Designing a nanobody against a Thermaceae homeodomain-like protein

A tyrosine directly after a tryptophan makes a conspicuously aromatic stretch of helix in our target, a homeodomain-like domain protein from Thermaceae. All the structures and binding effects described here were computed, not measured.

Target sequence: MSRRIAPIDWAESAEELEELYRREKHLERRKRLQAMWLVRRGKEAQEAAKKVGIGRKTLSRWLGWYRAGGSKSAEPGWMKANSWN

Starting nanobody: QVQLVEYGGGSVQAGGYLRLSCVASGSISSIRAYGWYRQAPGKERELVASILLGIGEYYADSVKGRFTISRDNAKNTVYLQMNSLKPEDTAVYYCAAGEGLGFTNAYWGQGTQVTVSS

This is the structural model for those sequences.
């Protein structure tokens, strides 16, 4: 089996994440929401990354952003054009 | 637990621009979503733009290409840059913050008036 994902303190139920995913029309955001949903359901990291069509390193980065919430530690890659100020 | 204060509203001519700010304080490490809603007189409050941390940004169709949401992490501030303003953008604008990736039971600011003249 793939390595298990470290525990996450989810604010959402799996059903809430599924609803967000299914309503999202923007491709990039939809992929990220799908990843959150699959991991919330208990899917293994390698399988979740494969289903979404991303690398395992990318999945780990997205989960890290989620774990951090509003903290600065999660942000070096997301802050290119719109948030560096 | 979380307080939000909006700044930057005002009056402007059509075609103009404004930049709204929303300063967050309190237990903000738990926040995973920020957004801007607006409510015009006699209308329902509507989501204008949001940023889901780690996910991305959303814009209502009516503002795509004209409005930009952004976040300054060092100042705990979320912005709405509003360009090419139209009279139909006239509304009270509210900042919202959610502990999940949405705005169910969100924290809300007091609102700031934006008025766009013909």
């Amino acid at each position: 089996m793939s390595r298990r994902i470290a525990p996450i303190d989810w604010a959402e139920s799996a059903e809430e994440l599924e609803e967000l995913y299914r309503r999202e029309k923007h491709l990039e955001r939809r992929k990220r929401l799908q990843a959150m949903w699959l991991v919330r359901r208990g899917k293994e990291a390698q399988e979740a990354a494969k289903k979404v069509g991303i690398g395992r390193k990318t999945l780990s980065r997205w989960l890290g952003w989620y774990r951090a919430g509003g903290s600065k530690s999660a942000e070096p890659g997301w802050m290119k054009a719109n948030s560096w100020n | 637990q979380v307080q939000l204060v909006e700044y930057g509203g005002g009056s402007v001519q059509a075609g103009g621009y404004l930049r709204l700010s929303c300063v967050a304080s309190g237990s903000i490490s738990s926040i995973r979503a920020y957004g801007w809603y607006r409510q015009a007189p006699g209308k329902e409050r509507e989501l204008v733009a949001s940023i889901l941390l780690g996910i991305g940004e959303y814009y209502a169709d009516s503002v795509k290409g004209r409005f930009t949401i952004s976040r300054d992490n060092a100042k705990n501030t979320v912005y709405l840059q509003m360009n090419s303003l139209k009279p139909e953008d006239t509304a009270v604008y509210y900042c919202a913050a959610g502990e999940g990736l949405g705005f169910t039971n969100a924290y809300w600011g007091q609102g700031t008036q934006v008025t766009v003249s013909s």

Residues are numbered sequentially along each chain, without an antibody numbering scheme. Every mutation was in the binder and was made on the best design so far. The starting nanobody could not be placed on the target with confidence.

1. Against the starting design, G56→I/L101→F lost on predicted affinity. It added a branched side chain to CDR2 and an aromatic ring to CDR3. Such groups can pay off when buried, but neither design had a reliable pose to show where they would sit.

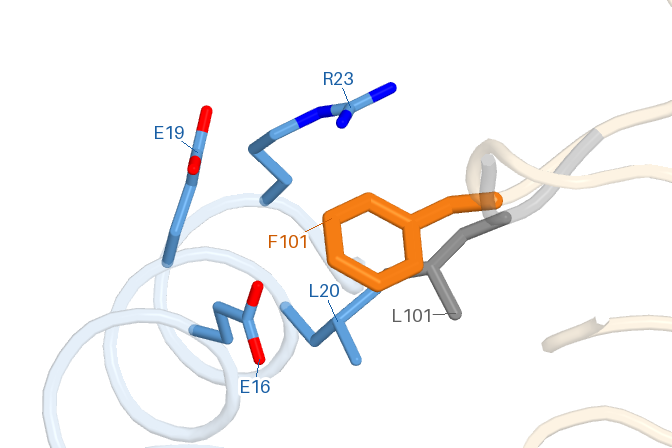
L101→F near target E16, E19, L20 and R23, with the old binder overlaid on the new pose (old side chain gray, new one orange, target residues blue). Only one of the repeated predictions is pictured each time, with dashes for its possible hydrogen bonds; the text follows the consensus of the predictions, so the two can differ.

2. After I28→V/L101→V, the binder was predicted to hold the target more loosely than the start did. Each mutation removed one carbon from a hydrophobic side chain, in CDR1 and CDR3 respectively. The binding mode stayed unresolved, so no contact explained the loss.

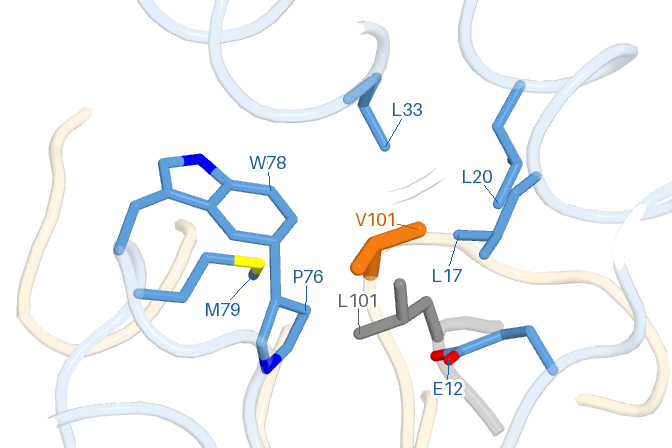
L101→V near target E12, L17, L20 and L33.

3. In our computational screen, S29→T/R32→M was predicted to weaken binding. Both lay in CDR1, where threonine kept a hydroxyl and methionine gave up a positive charge. Again, no dependable interface emerged.

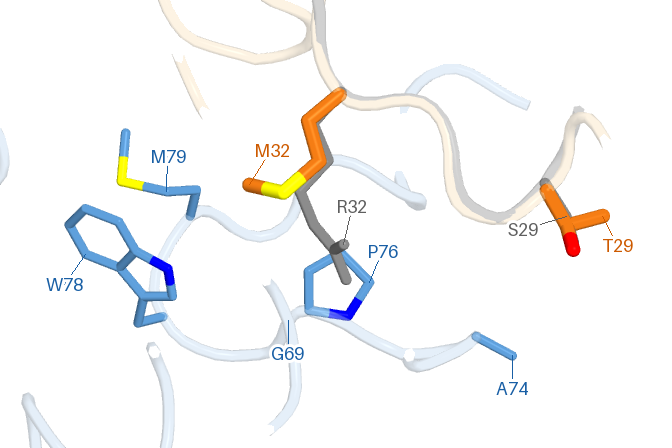
S29→T/R32→M near target G69, P76 and W78, old binder overlaid on the new pose.

4. One would expect L53→I/I55→T to bind more weakly than the start. Within CDR2, it moved a branch point at position 53 and made 55 smaller and more polar. The docking was too uncertain to assign either a role.

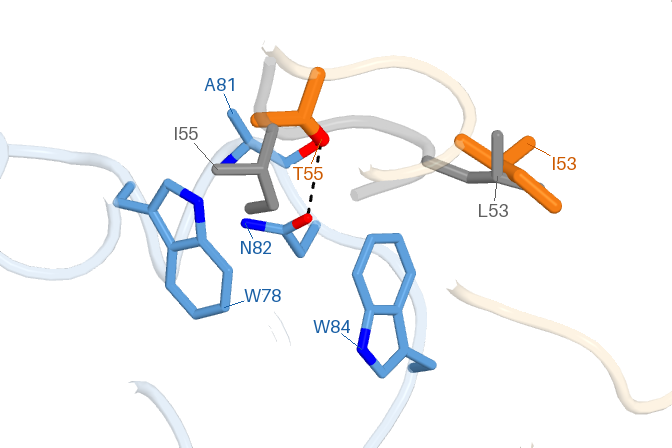
L53→I/I55→T near target W78, N82 and W84, old binder overlaid on the new pose.

5. G54→A/E99→R fell behind the start on predicted affinity. It added a methyl to CDR2 and reversed a charge in CDR3. With no trustworthy pose, the small change could not be separated from the drastic one.

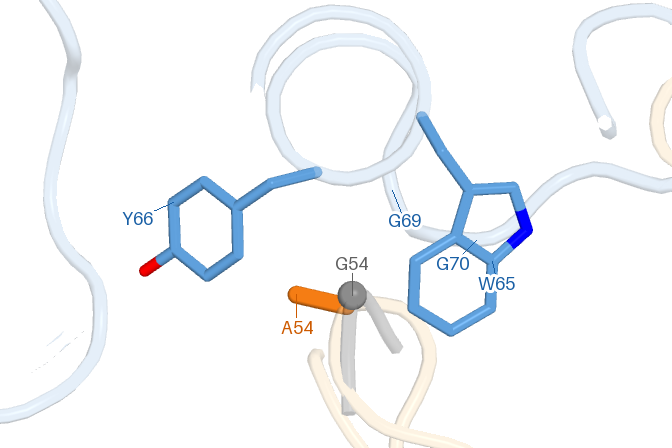
G54→A near target W65, Y66, G69 and G70, old binder overlaid on the new pose.

6. With I31→H/G56→Q, the modelled grip was looser than that of the start. The new CDR1 and CDR2 side chains could both form hydrogen bonds, but the model established no partners for them.

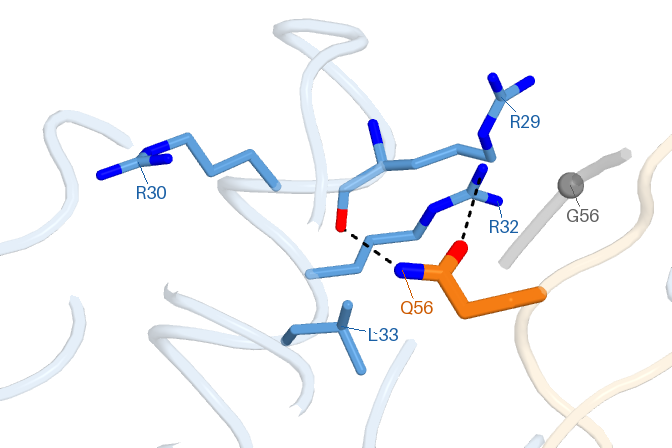
G56→Q near target R29, R30, R32 and L33.

7. E57→D/G100→D was predicted to weaken binding. This candidate shortened an acid in CDR2 and replaced a flexible CDR3 glycine with another acid. Its placement was too doubtful to say whether charge was responsible.

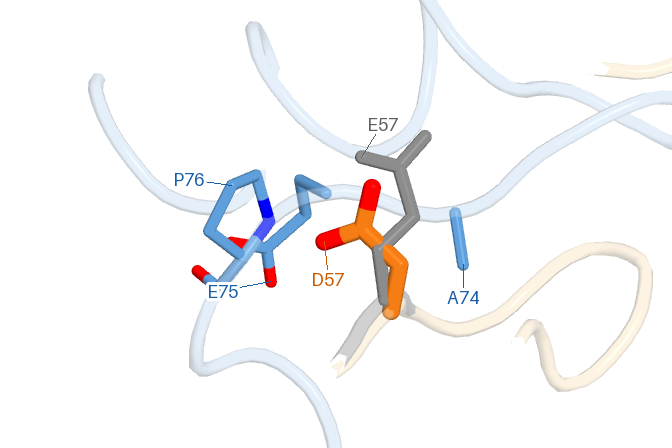
E57→D near target A74, E75 and P76, old binder overlaid on the new pose.

8. We would expect R32→L/G100→S to bind less tightly than the start. CDR1 traded a charge for a hydrophobic group and CDR3 gained a hydroxyl, without the nanobody settling into a credible orientation.

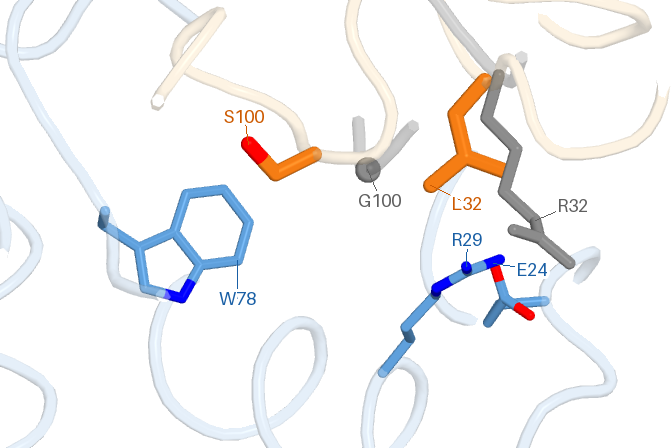
R32→L/G100→S near target E24, R29 and W78, old binder overlaid on the new pose.

9. Against the start, G54→D/L101→V lost on computed affinity. It put a carboxylate in CDR2 and shortened the CDR3 leucine. This was another loss involving L101, though always with a second mutation and without a usable pose.

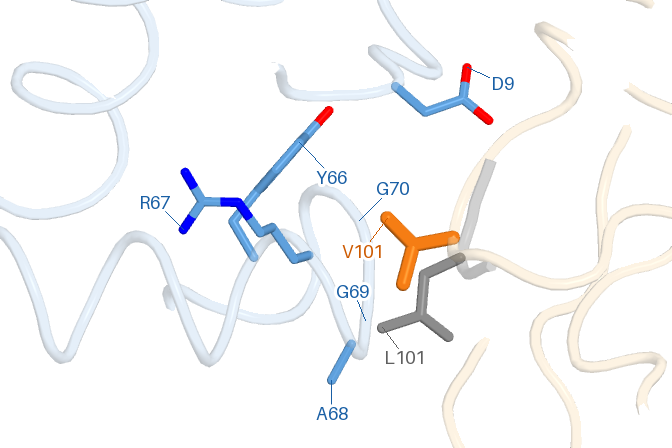
L101→V near target D9, Y66 and R67, old binder overlaid on the new pose.

10. After E57→D/E99→P, the predicted hold on the target was looser. Besides shortening the CDR2 acid, it removed a charge and restricted the backbone in CDR3. The model gave no firm structural explanation.

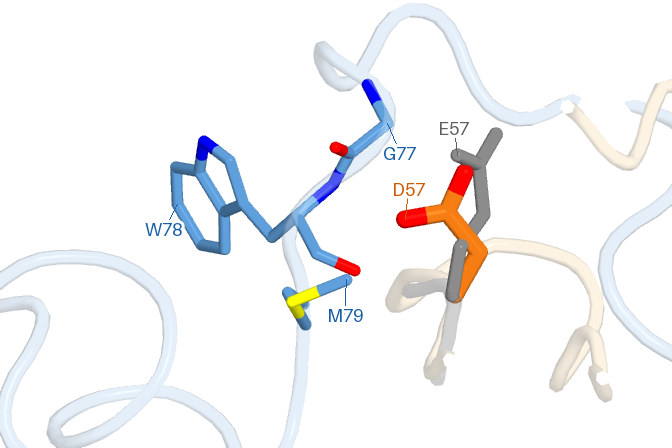
E57→D near target G77, W78 and M79, old binder overlaid on the new pose.

11. In the screen, I55→A/Y58→L was predicted to reduce binding. CDR2 lost hydrophobic bulk, an aromatic ring and a hydroxyl. What those groups might have touched was unknown, since neither design docked convincingly.

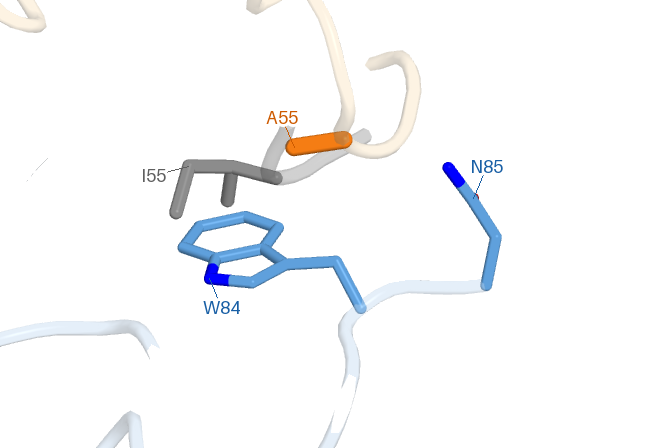
I55→A near target W84 and N85, old binder overlaid on the new pose.

12. One would expect R32→H/L53→V to bind more weakly than the start. Both side chains became shorter, one in CDR1 and one in CDR2, and the pose remained undefined. None of these candidates was carried forward.

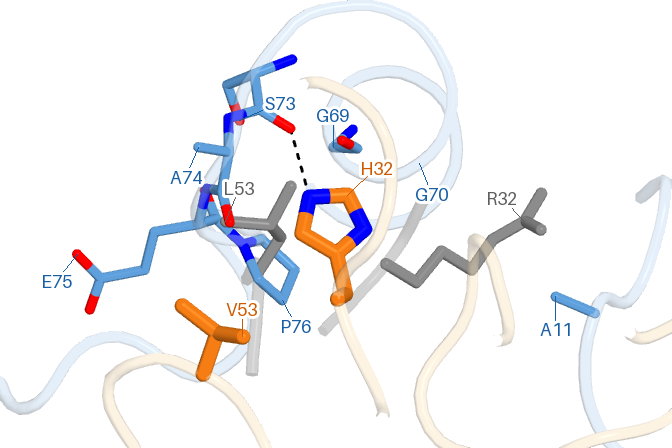
R32→H/L53→V near target A11, G69, G70 and P76.

13. Against the start, S30→R/G54→A won on predicted affinity by a wide margin and became the best design so far. There was now an interface to read. In CDR1, R30 formed a salt bridge with target D9, while in CDR2, A54 rested against the target's helical aromatic pair, W65 and Y66.

A methyl can plausibly fill a shallow space against such rings while stiffening its own loop, and arginine has the reach and charge to meet an aspartate. However, G54→A had lost when paired with E99→R in candidate 5, so its effect seemed to depend on its company. Neither mutation was tested alone.

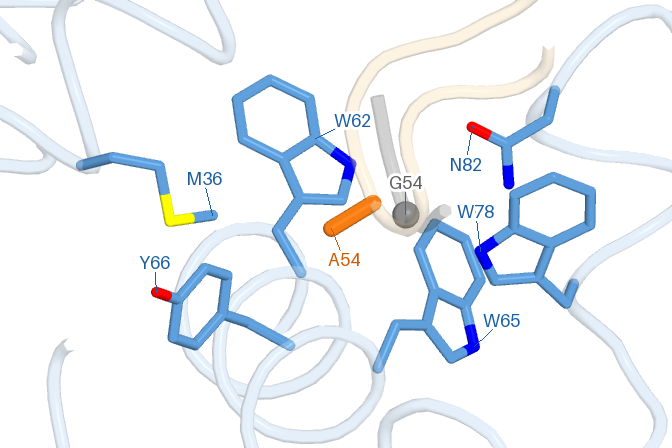
G54→A near target M36, W62, W65 and Y66.

14. After L53→I/G100→R, the binder was predicted to hold the target far more tightly than the best design so far, which it replaced. In CDR3, G100 had only grazed target A11 and E12. R100 made a hydrogen bond to the backbone of target A11 and a salt bridge with target E16. In CDR2, I53 kept the leucine's contact with target G69 and added one with target W84.

The pose also shifted. Binder Y34 came to lie against target G70, and framework R71 hydrogen-bonded to the backbone of target G69. In exchange, binder I31 lost its backbone hydrogen bond with target G70, binder R32 left target G69, and binder I51 left target W78.

A long cation seemed well suited to this acidic patch, and isoleucine to the tryptophan's surface. Still, the credit could not be divided, and L53→I had lost alongside I55→T in candidate 4.

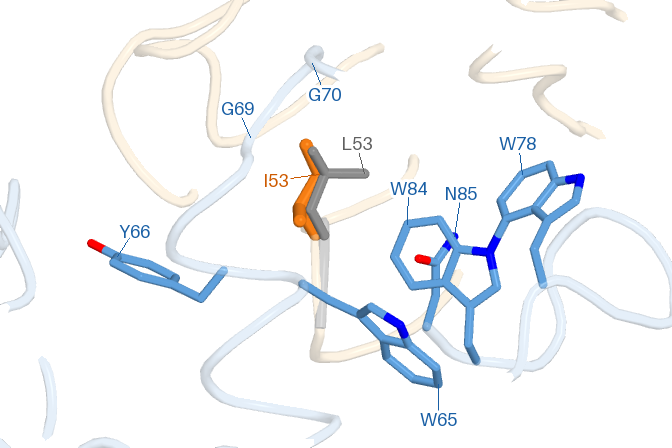
L53→I near target Y66, G69, G70 and W84.

15. In our computational screen, R32→M/E57→F was predicted to weaken binding sharply relative to candidate 14. Binder R32, in CDR1, had leaned on target Y66 and hydrogen-bonded to its backbone. Methionine kept the packing and added target G69, but its side chain could not donate that bond. In CDR2, F57 retained the backbone hydrogen bond to target R29, while exchanging contact with target N85 for M79 and N82.

As the pose moved, binder S29 and I31 gained backbone hydrogen bonds with target G70, and binder I55 gained one with target R32. Binder I28, however, lost its backbone bond to target G70 and its packing against G70 and S71. The new contacts apparently did not compensate, although either mutation could have been responsible. Candidate 14 was kept.

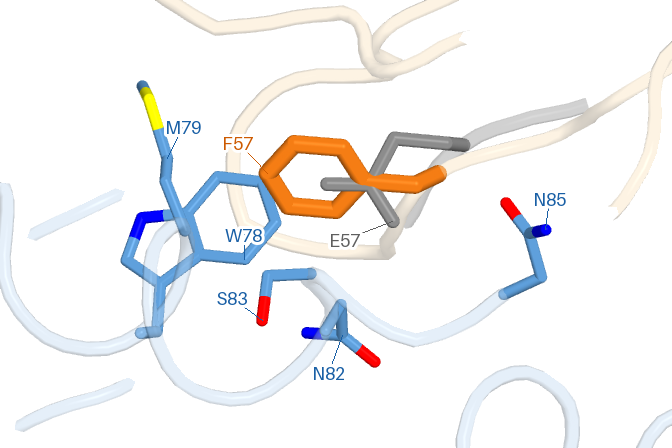
E57→F near target M79, N82 and N85.

16. One would expect G56→R/L101→F to bind far more weakly than the best design so far. In CDR2, G56 had only brushed target R29, so an arginine there may have brought crowding and like-charge repulsion. In CDR3, L101 had nestled against target E12, L20 and Y66, with its backbone hydrogen-bonded to E12, and a rigid ring may have fitted that space poorly. These remained inferences, because the candidate had no reliable pose. It was dropped.

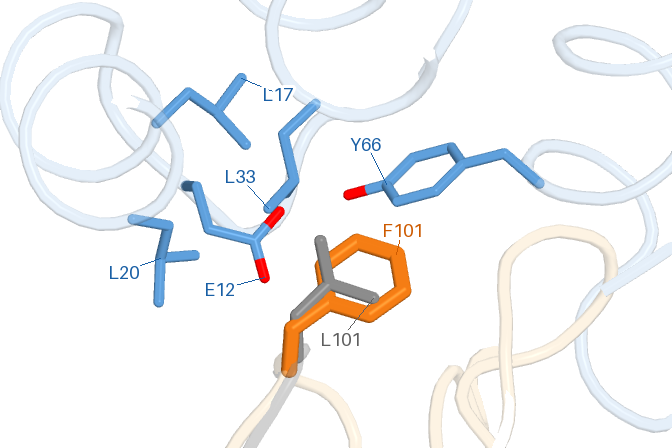
L101→F near target E12, L20 and Y66, variant overlaid on the earlier design's pose.

17. Against the best design so far, I55→S/Y58→D lost heavily on predicted affinity. In CDR2, I55 had lain against target R29, R32 and L33, while Y58 had both packed against and hydrogen-bonded to target E24 and R29. Serine offered little hydrophobic surface, and aspartate lacked the ring and risked repelling target E24. The model could no longer place the binder with confidence, plausibly because both neighbouring anchors were removed together.

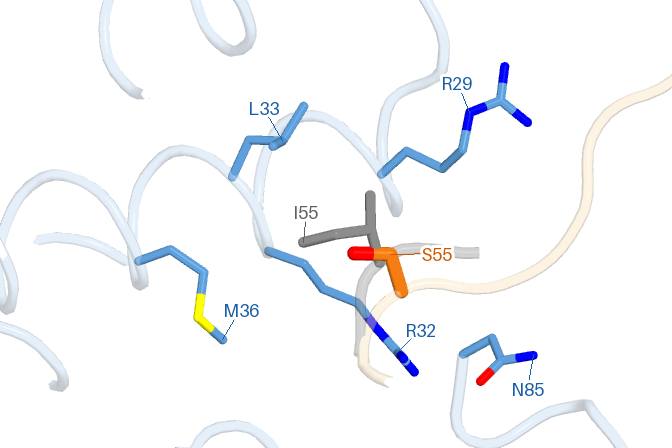
I55→S near target R29, R32, L33 and M36, variant overlaid on the earlier design's pose.

The best design overall was candidate 14, carrying S30→R/L53→I/G54→A/G100→R. It had a confidently modelled interface and was predicted to bind far better than the start.

Final nanobody: QVQLVEYGGGSVQAGGYLRLSCVASGSISRIRAYGWYRQAPGKERELVASILIAIGEYYADSVKGRFTISRDNAKNTVYLQMNSLKPEDTAVYYCAAGERLGFTNAYWGQGTQVTVSS

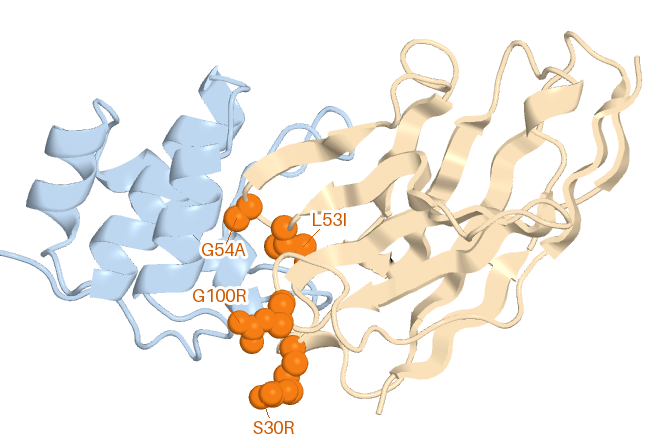
The final complex, with the target pale blue, the binder pale orange and side chains that differ from the start as orange spheres.

What did this target want from a binder? In CDR2, the predictions favored a small alanine at 54 against target W65 and Y66, flanked by branched hydrophobes: I53 against target G69 and W84, and I55 against target L33 and the nearby arginines. Binder Y58 supplied a ring and hydrogen bonding to target E24 and R29, with binder E57 also bonding to R29 through its backbone. In CDR3, they favored a long positive side chain at 100 for target E16, and leucine at 101 against target L20 and Y66.

In CDR1, they favored keeping R32, which could donate a hydrogen bond to the backbone of target Y66. Binder I28, Y34 and R71 held the target's G69–S71 loop, and framework N73 met target W78. Binder R30 arrived with the first improvement, but its salt bridge was not among the final contacts.

The predictions argued against small polar residues at 55 and 58, added bulk at 56 and 101, and hydrophobic replacements for the charges at 32 and 57. Because every candidate changed two residues, these preferences applied to pairs more firmly than to any single position.